Client: What is the starting design, and how does it sit on its target?

Consultant: It is a 64-residue minibinder against a bacterial flavodoxin. Every structure and outcome here is computed, not measured in an assay.

Client: The target sequence is: MKTLIIYGSNHGCAKKCAELLEENLKGEVDIVDIRKDITLDLNNYDKVVIGGSIYMGKIQKEIEEVCESYCDNLKEKKLGLFICCMNEENVEKQIKDNFPEKLILSAKVQGYFGGAFNFKDMNFFERFIIRKVFKSLANTNDKFKGIDMKKFVDMIERENIENFAKAMNEI

The starting binder is: MKEVLKKLRKELKESMYKEAESLVEKYSLEELRNLARDNRDKPIGKILILAVAIRSFRKGEEPF

Computed backbone of the complex, before any changes:
Amino acid sequence: MKTLIIYGSNHGCAKKCAELLEENLKGEVDIVDIRKDITLDLNNYDKVVIGGSIYMGKIQKEIEEVCESYCDNLKEKKLGLFICCMNEENVEKQIKDNFPEKLILSAKVQGYFGGAFNFKDMNFFERFIIRKVFKSLANTNDKFKGIDMKKFVDMIERENIENFAKAMNEI
Amino acid sequence: MKEVLKKLRKELKESMYKEAESLVEKYSLEELRNLARDNRDKPIGKILILAVAIRSFRKGEEPF
């Protein structure tokens, strides 16, 4: 039994999540960065996990394209879907908005892996906006208090990744 | 998040803010999000990012 993890990431969050997921999966696991690997062959895998980071409400375009191009193949797999994003409250909407309905319905496991942010990879306007957002959120949510935008910010939901892997191991 | 919108309006050039508002009136939120993602690194990307933020902040939501 062999699992393929397909991830898309501009800033390393989905990559770290994919690595953490692999550590918790049973059997042989391959990991593909969809931005770096242009050939994708699903035939050797019984299980497929696909996911990526959300930017301005949209999953990475390469993940969207793979889901569309390989939809029929992916539907036949033991399929897991995941997202990485800042806002836990919108998880169901973001999955619905960013994956084809056919894959959402066929998926055995869906997950929210939290987010990780390297602000050095953001442009000035992104940092300007998100600084204001974090300051505002810190007033009502301790999760956002004390964030140092000069540092890598790790808000990865490791328990969710472990639970997702456990579910994937049982199918 | 509406308070973030007030700060944005205060701290940005009026012309840039107005340009973003015109995009908010022209495109749906879903269209703006697609455009911002696909044009993130282009000069127009900053205006598209701001447009998404304005619409999100008006609803009391974060744009990311």

Consultant: The binder's first and fourth helices and its tail lie against the target's Met56 and a largely hydrophobic helix running from Phe125 to Leu137. Its third helix makes polar contacts around the target's Lys58, Lys61 and Glu64. This is our first baseline, the best design so far.

Client: Take isoleucine in place of Val4, leucine in place of Glu30 and glutamine in place of Asn34. Val4 rests on the target's Lys132, while Glu30 grazes its Lys58 and Asn34 hydrogen-bonds to that lysine. Is predicted binding worse or better?

Consultant: Far worse. The variant has no reliable placement, so no contacts explain the drop.

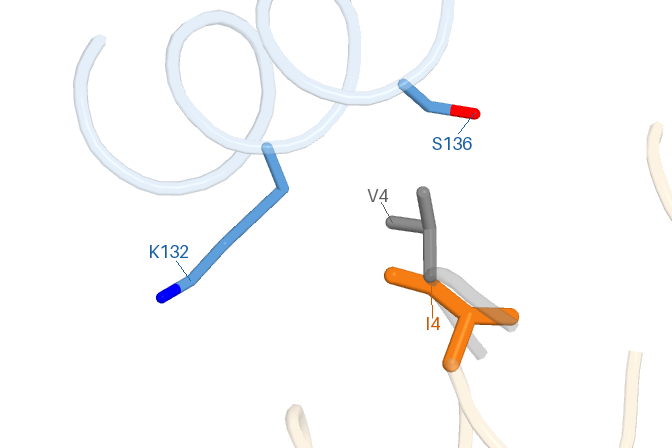
Isoleucine in place of Val4, overlaid on the baseline pose by target Lys132 and Ser136, with old side chains gray, new ones orange and target residues blue. In every panel, a dashed line is a polar contact in that particular model; only those that persist from model to model count as bonds in the text.

Client: Ile49, in the fourth helix, touches the target's Met56, Glu126 and Ile129. Is methionine in its place predicted to give the better binder?

Consultant: Yes, predicted better, and it becomes the baseline. Methionine keeps those contacts and reaches the target's Phe125. Its longer, flexible chain probably fills this hydrophobic patch more fully.

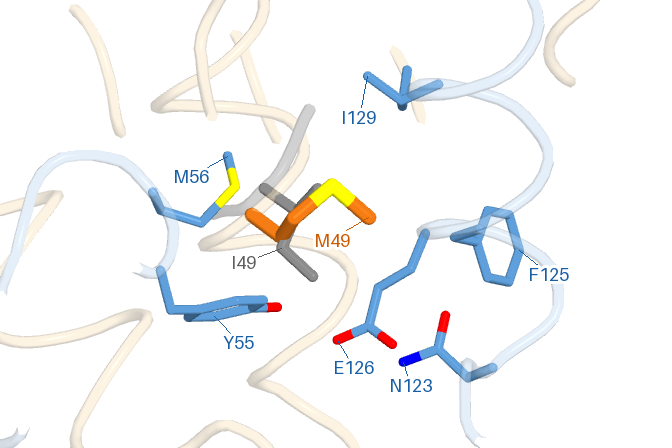
Methionine in place of Ile49, among target Met56, Phe125, Glu126 and Ile129.

Client: Next are threonine in place of Ser28 and serine in place of both Asn34 and Glu62. Ser28 has no lasting contact; the others hydrogen-bond to the target's Lys58 and Asn90, respectively. Which way does binding move?

Consultant: Downward, in the prediction. Both hydrogen bonds vanish and Thr28 adds no contact, though no single mutation can be blamed.

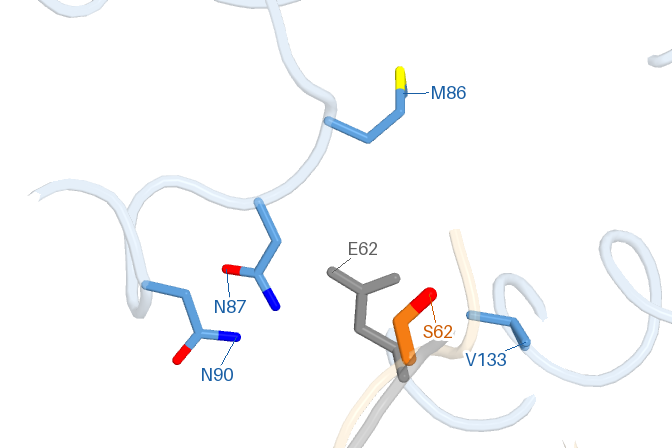
Serine in place of Glu62, near target Asn87, Asn90 and Val133.

Client: What about glutamate in place of Lys7, phenylalanine in place of Ala36 and serine in place of Glu62? Lys7 has no stable partner, Ala36 brushes the target's Tyr55, and Glu62 bonds to its Asn90. Worse or better?

Consultant: Far better, as modelled, and all three enter the baseline. Glu7 forms a salt bridge with the target's Lys132, Phe36 lies against its Tyr55 and Met56, and Ser62 makes only light contact. Charge pairing and added hydrophobic packing plausibly share the credit.

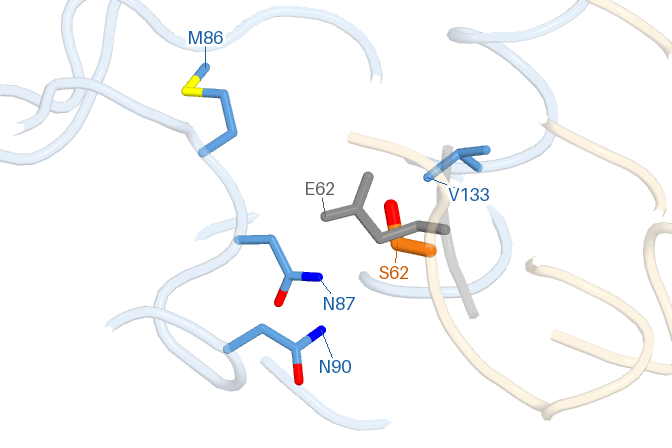
Serine in place of Glu62, with target Met86, Asn87, Asn90 and Val133.

Client: Met1 leans on the target's Val133, Ser136 and Leu137. Is arginine in its place expected to bind better?

Consultant: No, predicted worse. Arg1 makes no lasting contact, perhaps because a charged group suits that mostly nonpolar surface poorly.

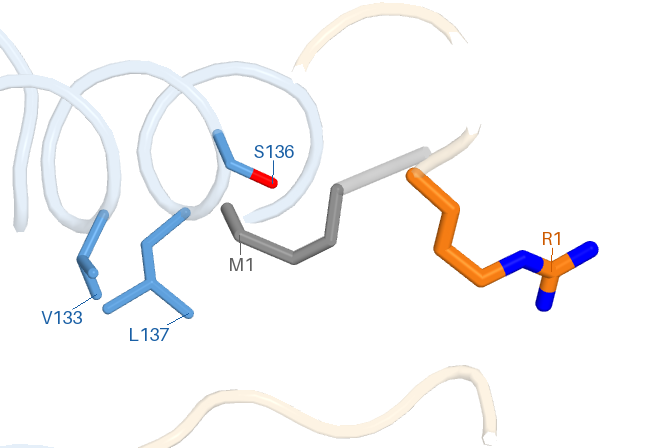
Arginine in place of Met1, by target Val133, Ser136 and Leu137.

Client: Consider arginine in place of Leu8, tryptophan in place of Met16 and glutamate in place of Phe64. Leu8 touches the target's Phe128 and Ile129, Met16 its Phe125, and Phe64 a patch including its Met56, Ile130 and Val133. In which direction does binding go?

Consultant: Steeply downward in the prediction, with no dependable pose. Putting charges at hydrophobic contacts is a likely cause, though the tryptophan's bulk may contribute.

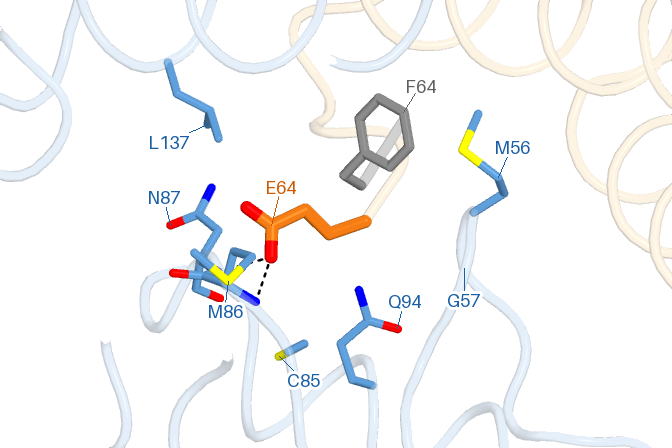
Glutamate in place of Phe64, with target Met56, Met86, Asn87 and Leu137.

Client: Now serine in place of Asn34, tyrosine in place of Phe57 and isoleucine in place of Phe64. Asn34 bonds to the target's Lys58, Phe57 rests on its Val133, and Phe64 covers that same hydrophobic patch. Is binding worse or better?

Consultant: Predicted better, and all three carry forward. Ser34 keeps the hydrogen bond this time, while Tyr57 only skims the target. Ile64 reaches the target's Phe134 and Leu137, and its backbone bonds to Asn87. That reseated tail may explain the gain, even though the binder's Met1 loses its contacts.

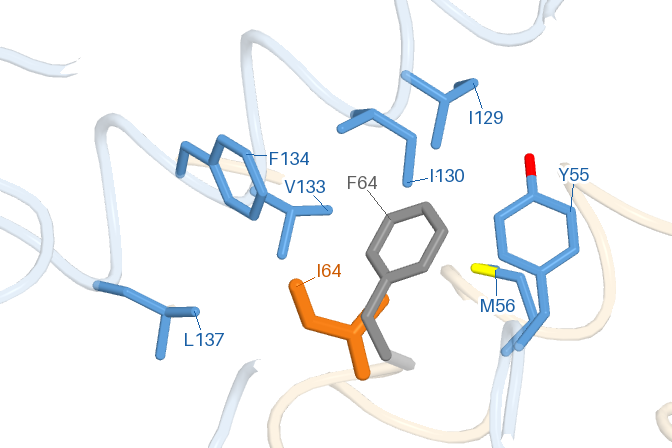
Isoleucine in place of Phe64, among target Met56, Val133, Phe134 and Leu137.

Client: Val52, in the fourth helix, sits against the target's Met56. Is tryptophan in its place predicted to be better?

Consultant: No, predicted far worse. Tryptophan still touches that methionine, but the binder's Pro63 loses it and Arg40 leaves the target's Tyr55. The large ring probably crowds a tight space.

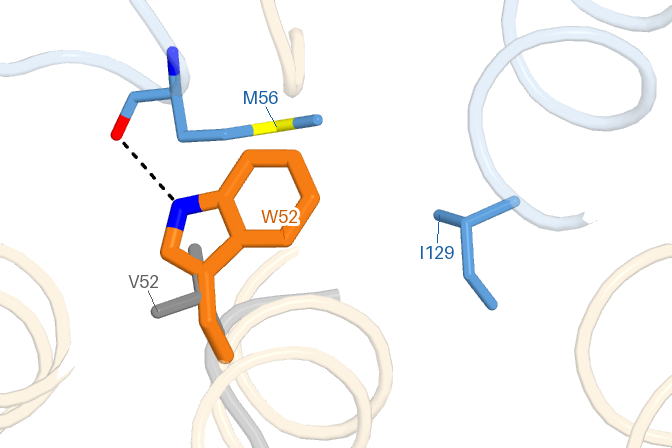
Tryptophan in place of Val52, beside target Met56 and Ile129.

Client: Take tyrosine in place of Phe36, proline in place of Arg37 and lysine in place of Arg40. Phe36 touches the target's Tyr55 and Met56. Arg37 pairs with its Glu64 and bonds to its Ile59 backbone; Arg40 does likewise with its Glu126 and Asp121 backbone. Which way does binding shift?

Consultant: Sharply downward, as computed. Tyr36 trades Met56 for a hydrogen bond to the target's Glu126, Pro37 loses contact, and Lys40 keeps only the salt bridge. Losing the arginines' bonds probably hurts, and proline may distort the helix.

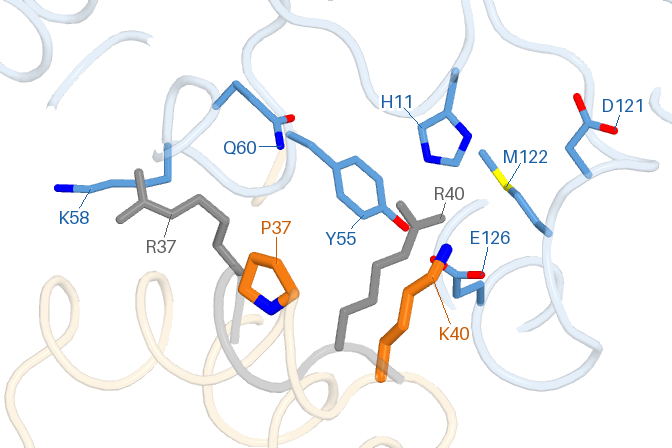
Lysine in place of Arg40 and proline in place of Arg37, near target Lys58, Asp121 and Glu126.

Client: Asp41, in a loop, has no regular target contact. Is binding worse or better with glycine in its place?

Consultant: Far worse, in the prediction. Glycine makes no contact either, so the interface doesn't explain it. Added flexibility might unsettle the loop holding the binder's Arg40.

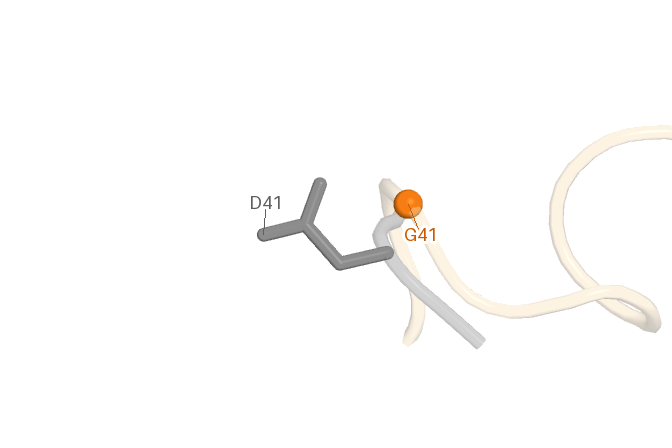
Glycine in place of Asp41, with the old binder overlaid on the new pose.

Client: Next, glutamate in place of both Ser34 and Asp38, with valine in place of Met49. The first two touch the target's Lys58 and Lys61, and Met49 spans its Met56, Phe125, Ile129 and Ile130. Is this the better predicted binder?

Consultant: No, predicted far worse, with no trustworthy placement. Valine may be too short for methionine's space, but its effect isn't isolated.

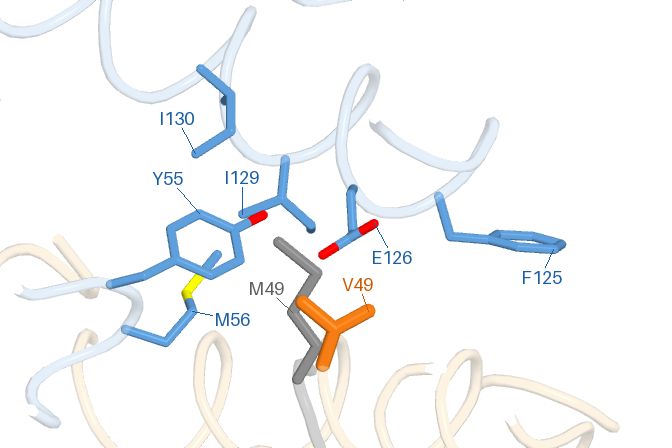
Valine in place of Met49, with target Met56, Phe125, Ile129 and Ile130.

Client: Suppose lysine in place of Arg33, alanine in place of Phe36 and phenylalanine in place of Tyr57. Arg33 lies along target residues Met56 to Lys58, Phe36 touches Tyr55 and Met56, and Tyr57 skims Val133 and Ser136. Up or down?

Consultant: Far down, as modelled. Phe57 regains packing on the target's Val133, but Lys33 only brushes its Met56 and Ala36 loses its Tyr55. Thinner packing from the third helix is a plausible cause.

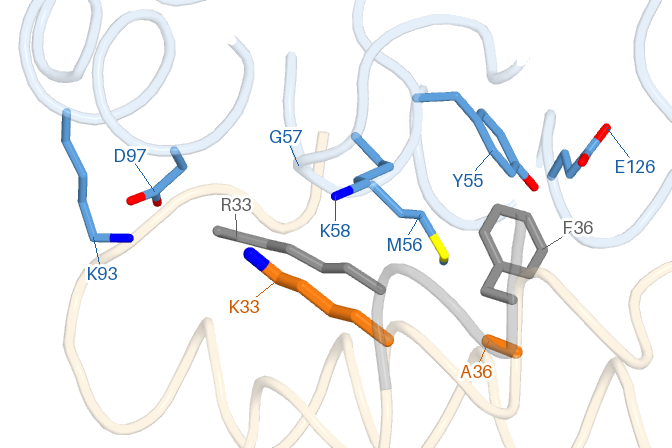
Lysine in place of Arg33 and alanine in place of Phe36, near target Tyr55, Met56 and Lys58.

Client: How about lysine in place of Glu11, tyrosine in place of Leu12 and glutamate in place of Ser62? Glu11 pairs with the target's Lys132, Leu12 touches its Phe125 and Phe128, and Ser62 makes only glancing contacts. Worse or better?

Consultant: Predicted far worse. Tyr12 keeps leucine's partners and Glu62 bonds to the target's Ser136, but the salt bridge at position 11 is gone. That charge reversal near the target's Lys132 is a reasonable suspect.

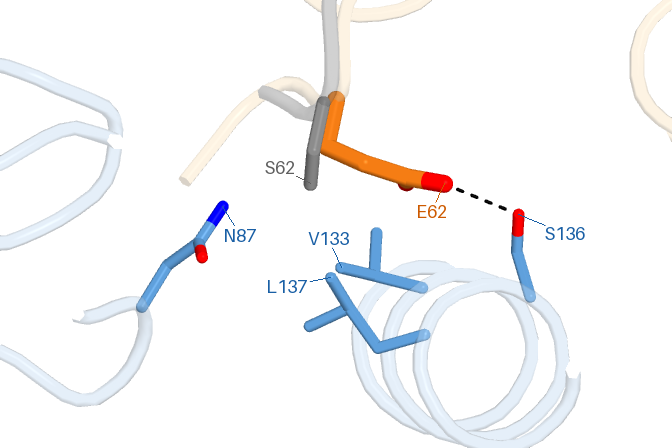
Glutamate in place of Ser62, by target Val133, Ser136 and Leu137.

Client: Lys2, Leu48 and Arg55 of the binder all lack lasting target contacts. With histidine, tyrosine and serine in their respective places, is binding expected to be better?

Consultant: Yes, predicted better, and this becomes the baseline. His2 grazes the target's Ser136, the other two stay clear, and the binder's Val4 regains the target's Lys132. These contacts hardly explain the gain, so it may be indirect.

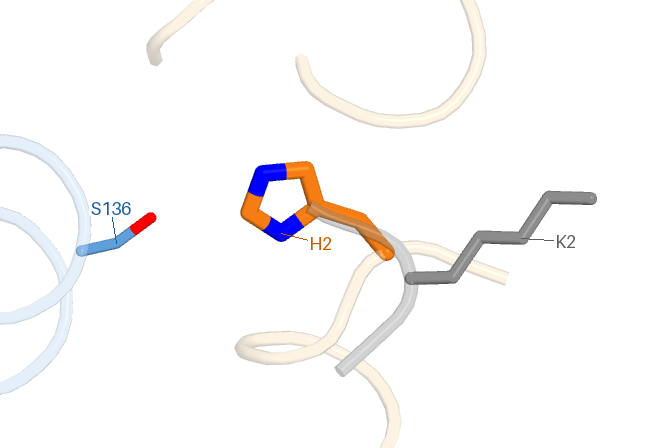
Histidine in place of Lys2, near target Ser136.

Client: With isoleucine in place of Phe36, which rests on the target's Tyr55 and Met56, which way does binding move?

Consultant: Downward, in the prediction. Isoleucine keeps Met56 but loses Tyr55. A flat aromatic ring probably fits here better than a branched chain.

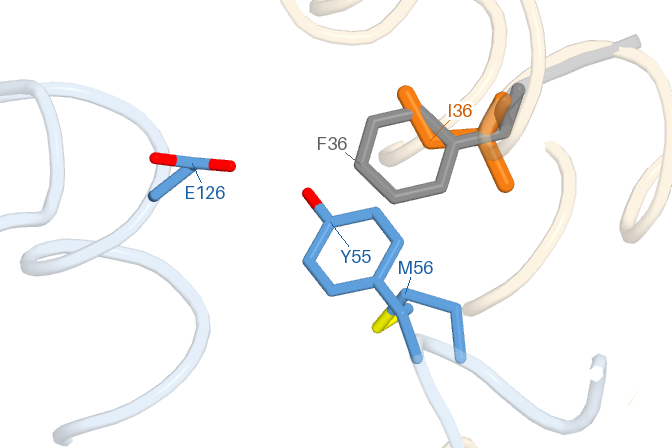
Isoleucine in place of Phe36, beside target Tyr55, Met56 and Glu126.

Client: Now alanine in place of Phe36, glutamine in place of Met49 and leucine in place of Tyr57. The first two share the target's Met56, Met49 also covers its Phe125, Ile129 and Ile130, and Tyr57 skims its Val133. Is binding worse or better?

Consultant: Far worse, as computed. Ala36 hardly reaches the target and Leu57 loses touch. Gln49 hydrogen-bonds to the target's Tyr55 and Glu126, which apparently cannot make up for the lost hydrophobic packing.

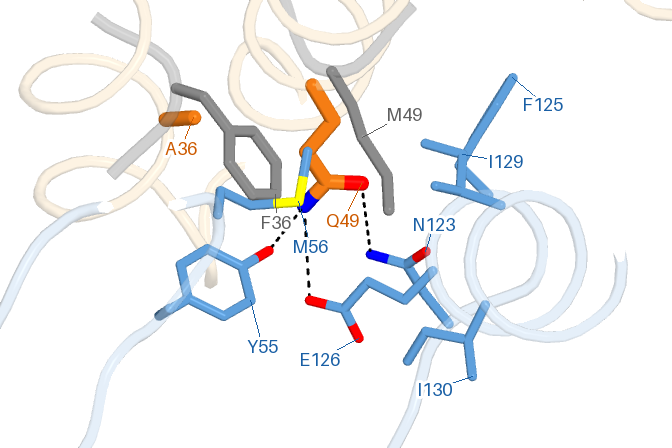
Glutamine in place of Met49 and alanine in place of Phe36, near target Tyr55, Met56 and Glu126.

Client: Take tyrosine in place of Lys46, threonine in place of Tyr57 and glutamine in place of Ser62. Lys46 lies on the target's Phe125, and the others brush its Val133. Is this predicted to be the better binder?

Consultant: No, predicted far worse. No convincing pose emerges, leaving the cause unclear.

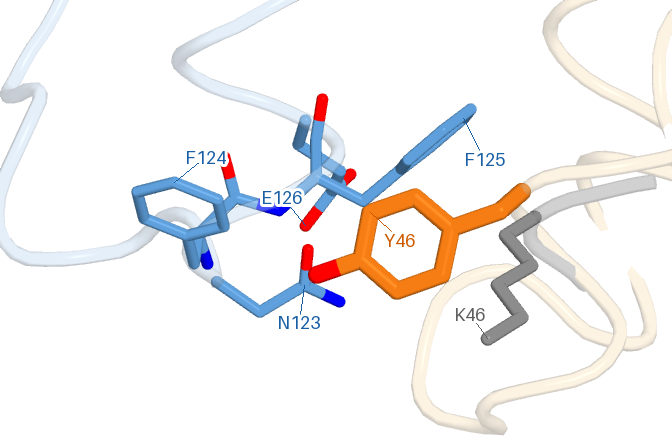
Tyrosine in place of Lys46, overlaid on the baseline pose near target Phe124, Phe125 and Glu126.

Client: Consider isoleucine in place of Phe36, valine in place of Lys46 and tyrosine in place of Glu61. Phe36 touches the target's Tyr55 and Met56, Lys46 its Phe125, and Glu61 pairs with its Lys93. In which direction does binding go?

Consultant: Steeply downward, as modelled. All three still touch their partners, but the salt bridge becomes simple packing. Isoleucine alone costs less, so the other mutations probably add to the loss.

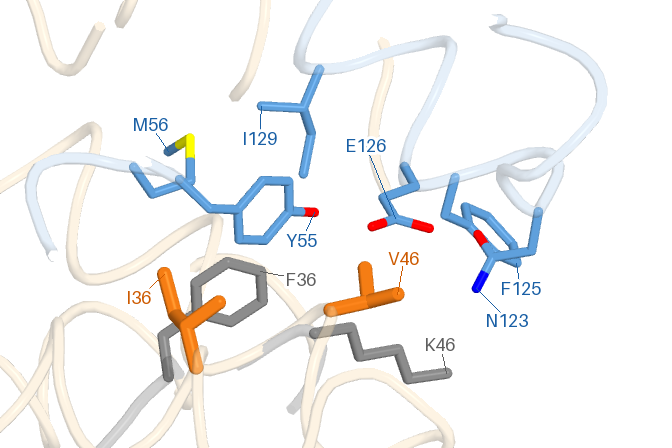
Isoleucine in place of Phe36 and valine in place of Lys46, near target Tyr55, Met56 and Phe125.

Client: What of leucine in place of His2, isoleucine in place of Leu12 and serine in place of Arg40? His2 grazes the target's Ser136, Leu12 touches its Phe125 and Phe128, and Arg40 engages its Tyr55, Asp121 and Glu126. Worse or better?

Consultant: Predicted worse. Ile12 keeps its partners, but Leu2 and Ser40 make no lasting contact. Losing arginine's salt bridge and backbone bond is a likely contributor.

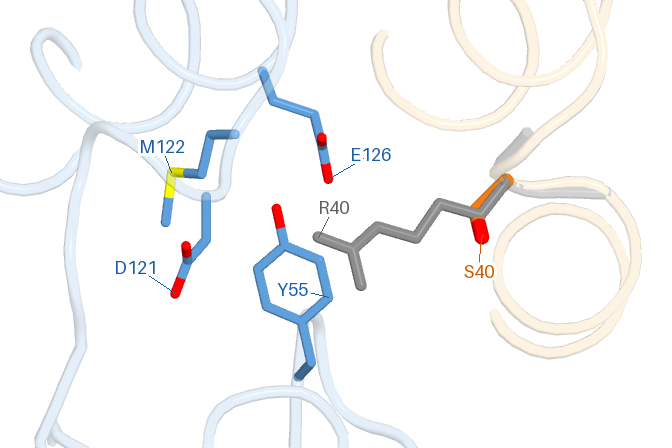
Serine in place of Arg40, with target Tyr55, Asp121 and Glu126.

Client: Which design is best overall?

Consultant: The baseline that gained His2, Tyr48 and Ser55. It also carries Glu7, Ser34, Phe36, Met49, Tyr57, Ser62 and Ile64, and is predicted to bind far better than the start, with a confidently modelled interface.

Its sequence is: MHEVLKELRKELKESMYKEAESLVEKYSLEELRSLFRDNRDKPIGKIYMLAVAISSYRKGESPI

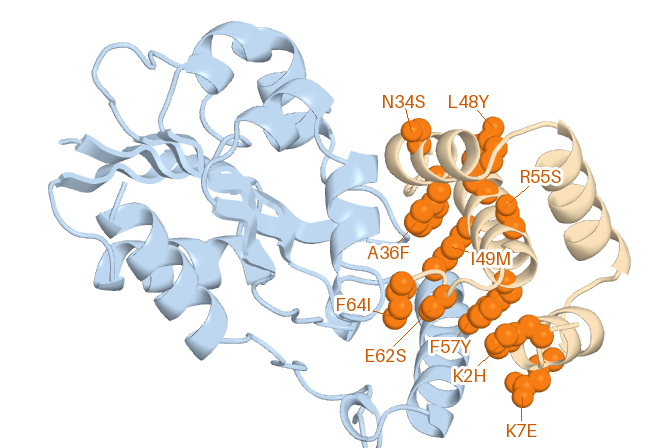
The final complex, with the target pale blue, the binder pale orange and side chains that differ from the start as orange spheres.

Client: So what does this target want from a binder?

Consultant: The predictions favor hydrophobic packing around the target's Tyr55, Met56 and Phe125 helix, from a flexible methionine at binder position 49, phenylalanine at 36 and a compact valine at 52. Those have the clearest support, from single mutations. Nonpolar side chains at 8, 12, 16 and 64 extend that surface.

Grouped mutations suggest keeping the surrounding charge pairs: binder Glu7 and Glu11 with target Lys132, binder Glu61 with target Lys93, and binder Arg33, Arg37 and Arg40 with target Asp97, Glu64 and Glu126, respectively. The predictions argue against charges on the hydrophobic patches, tryptophan at 52, smaller side chains at 36 and 49, and glycine at 41, even though that position makes no lasting contact with the target.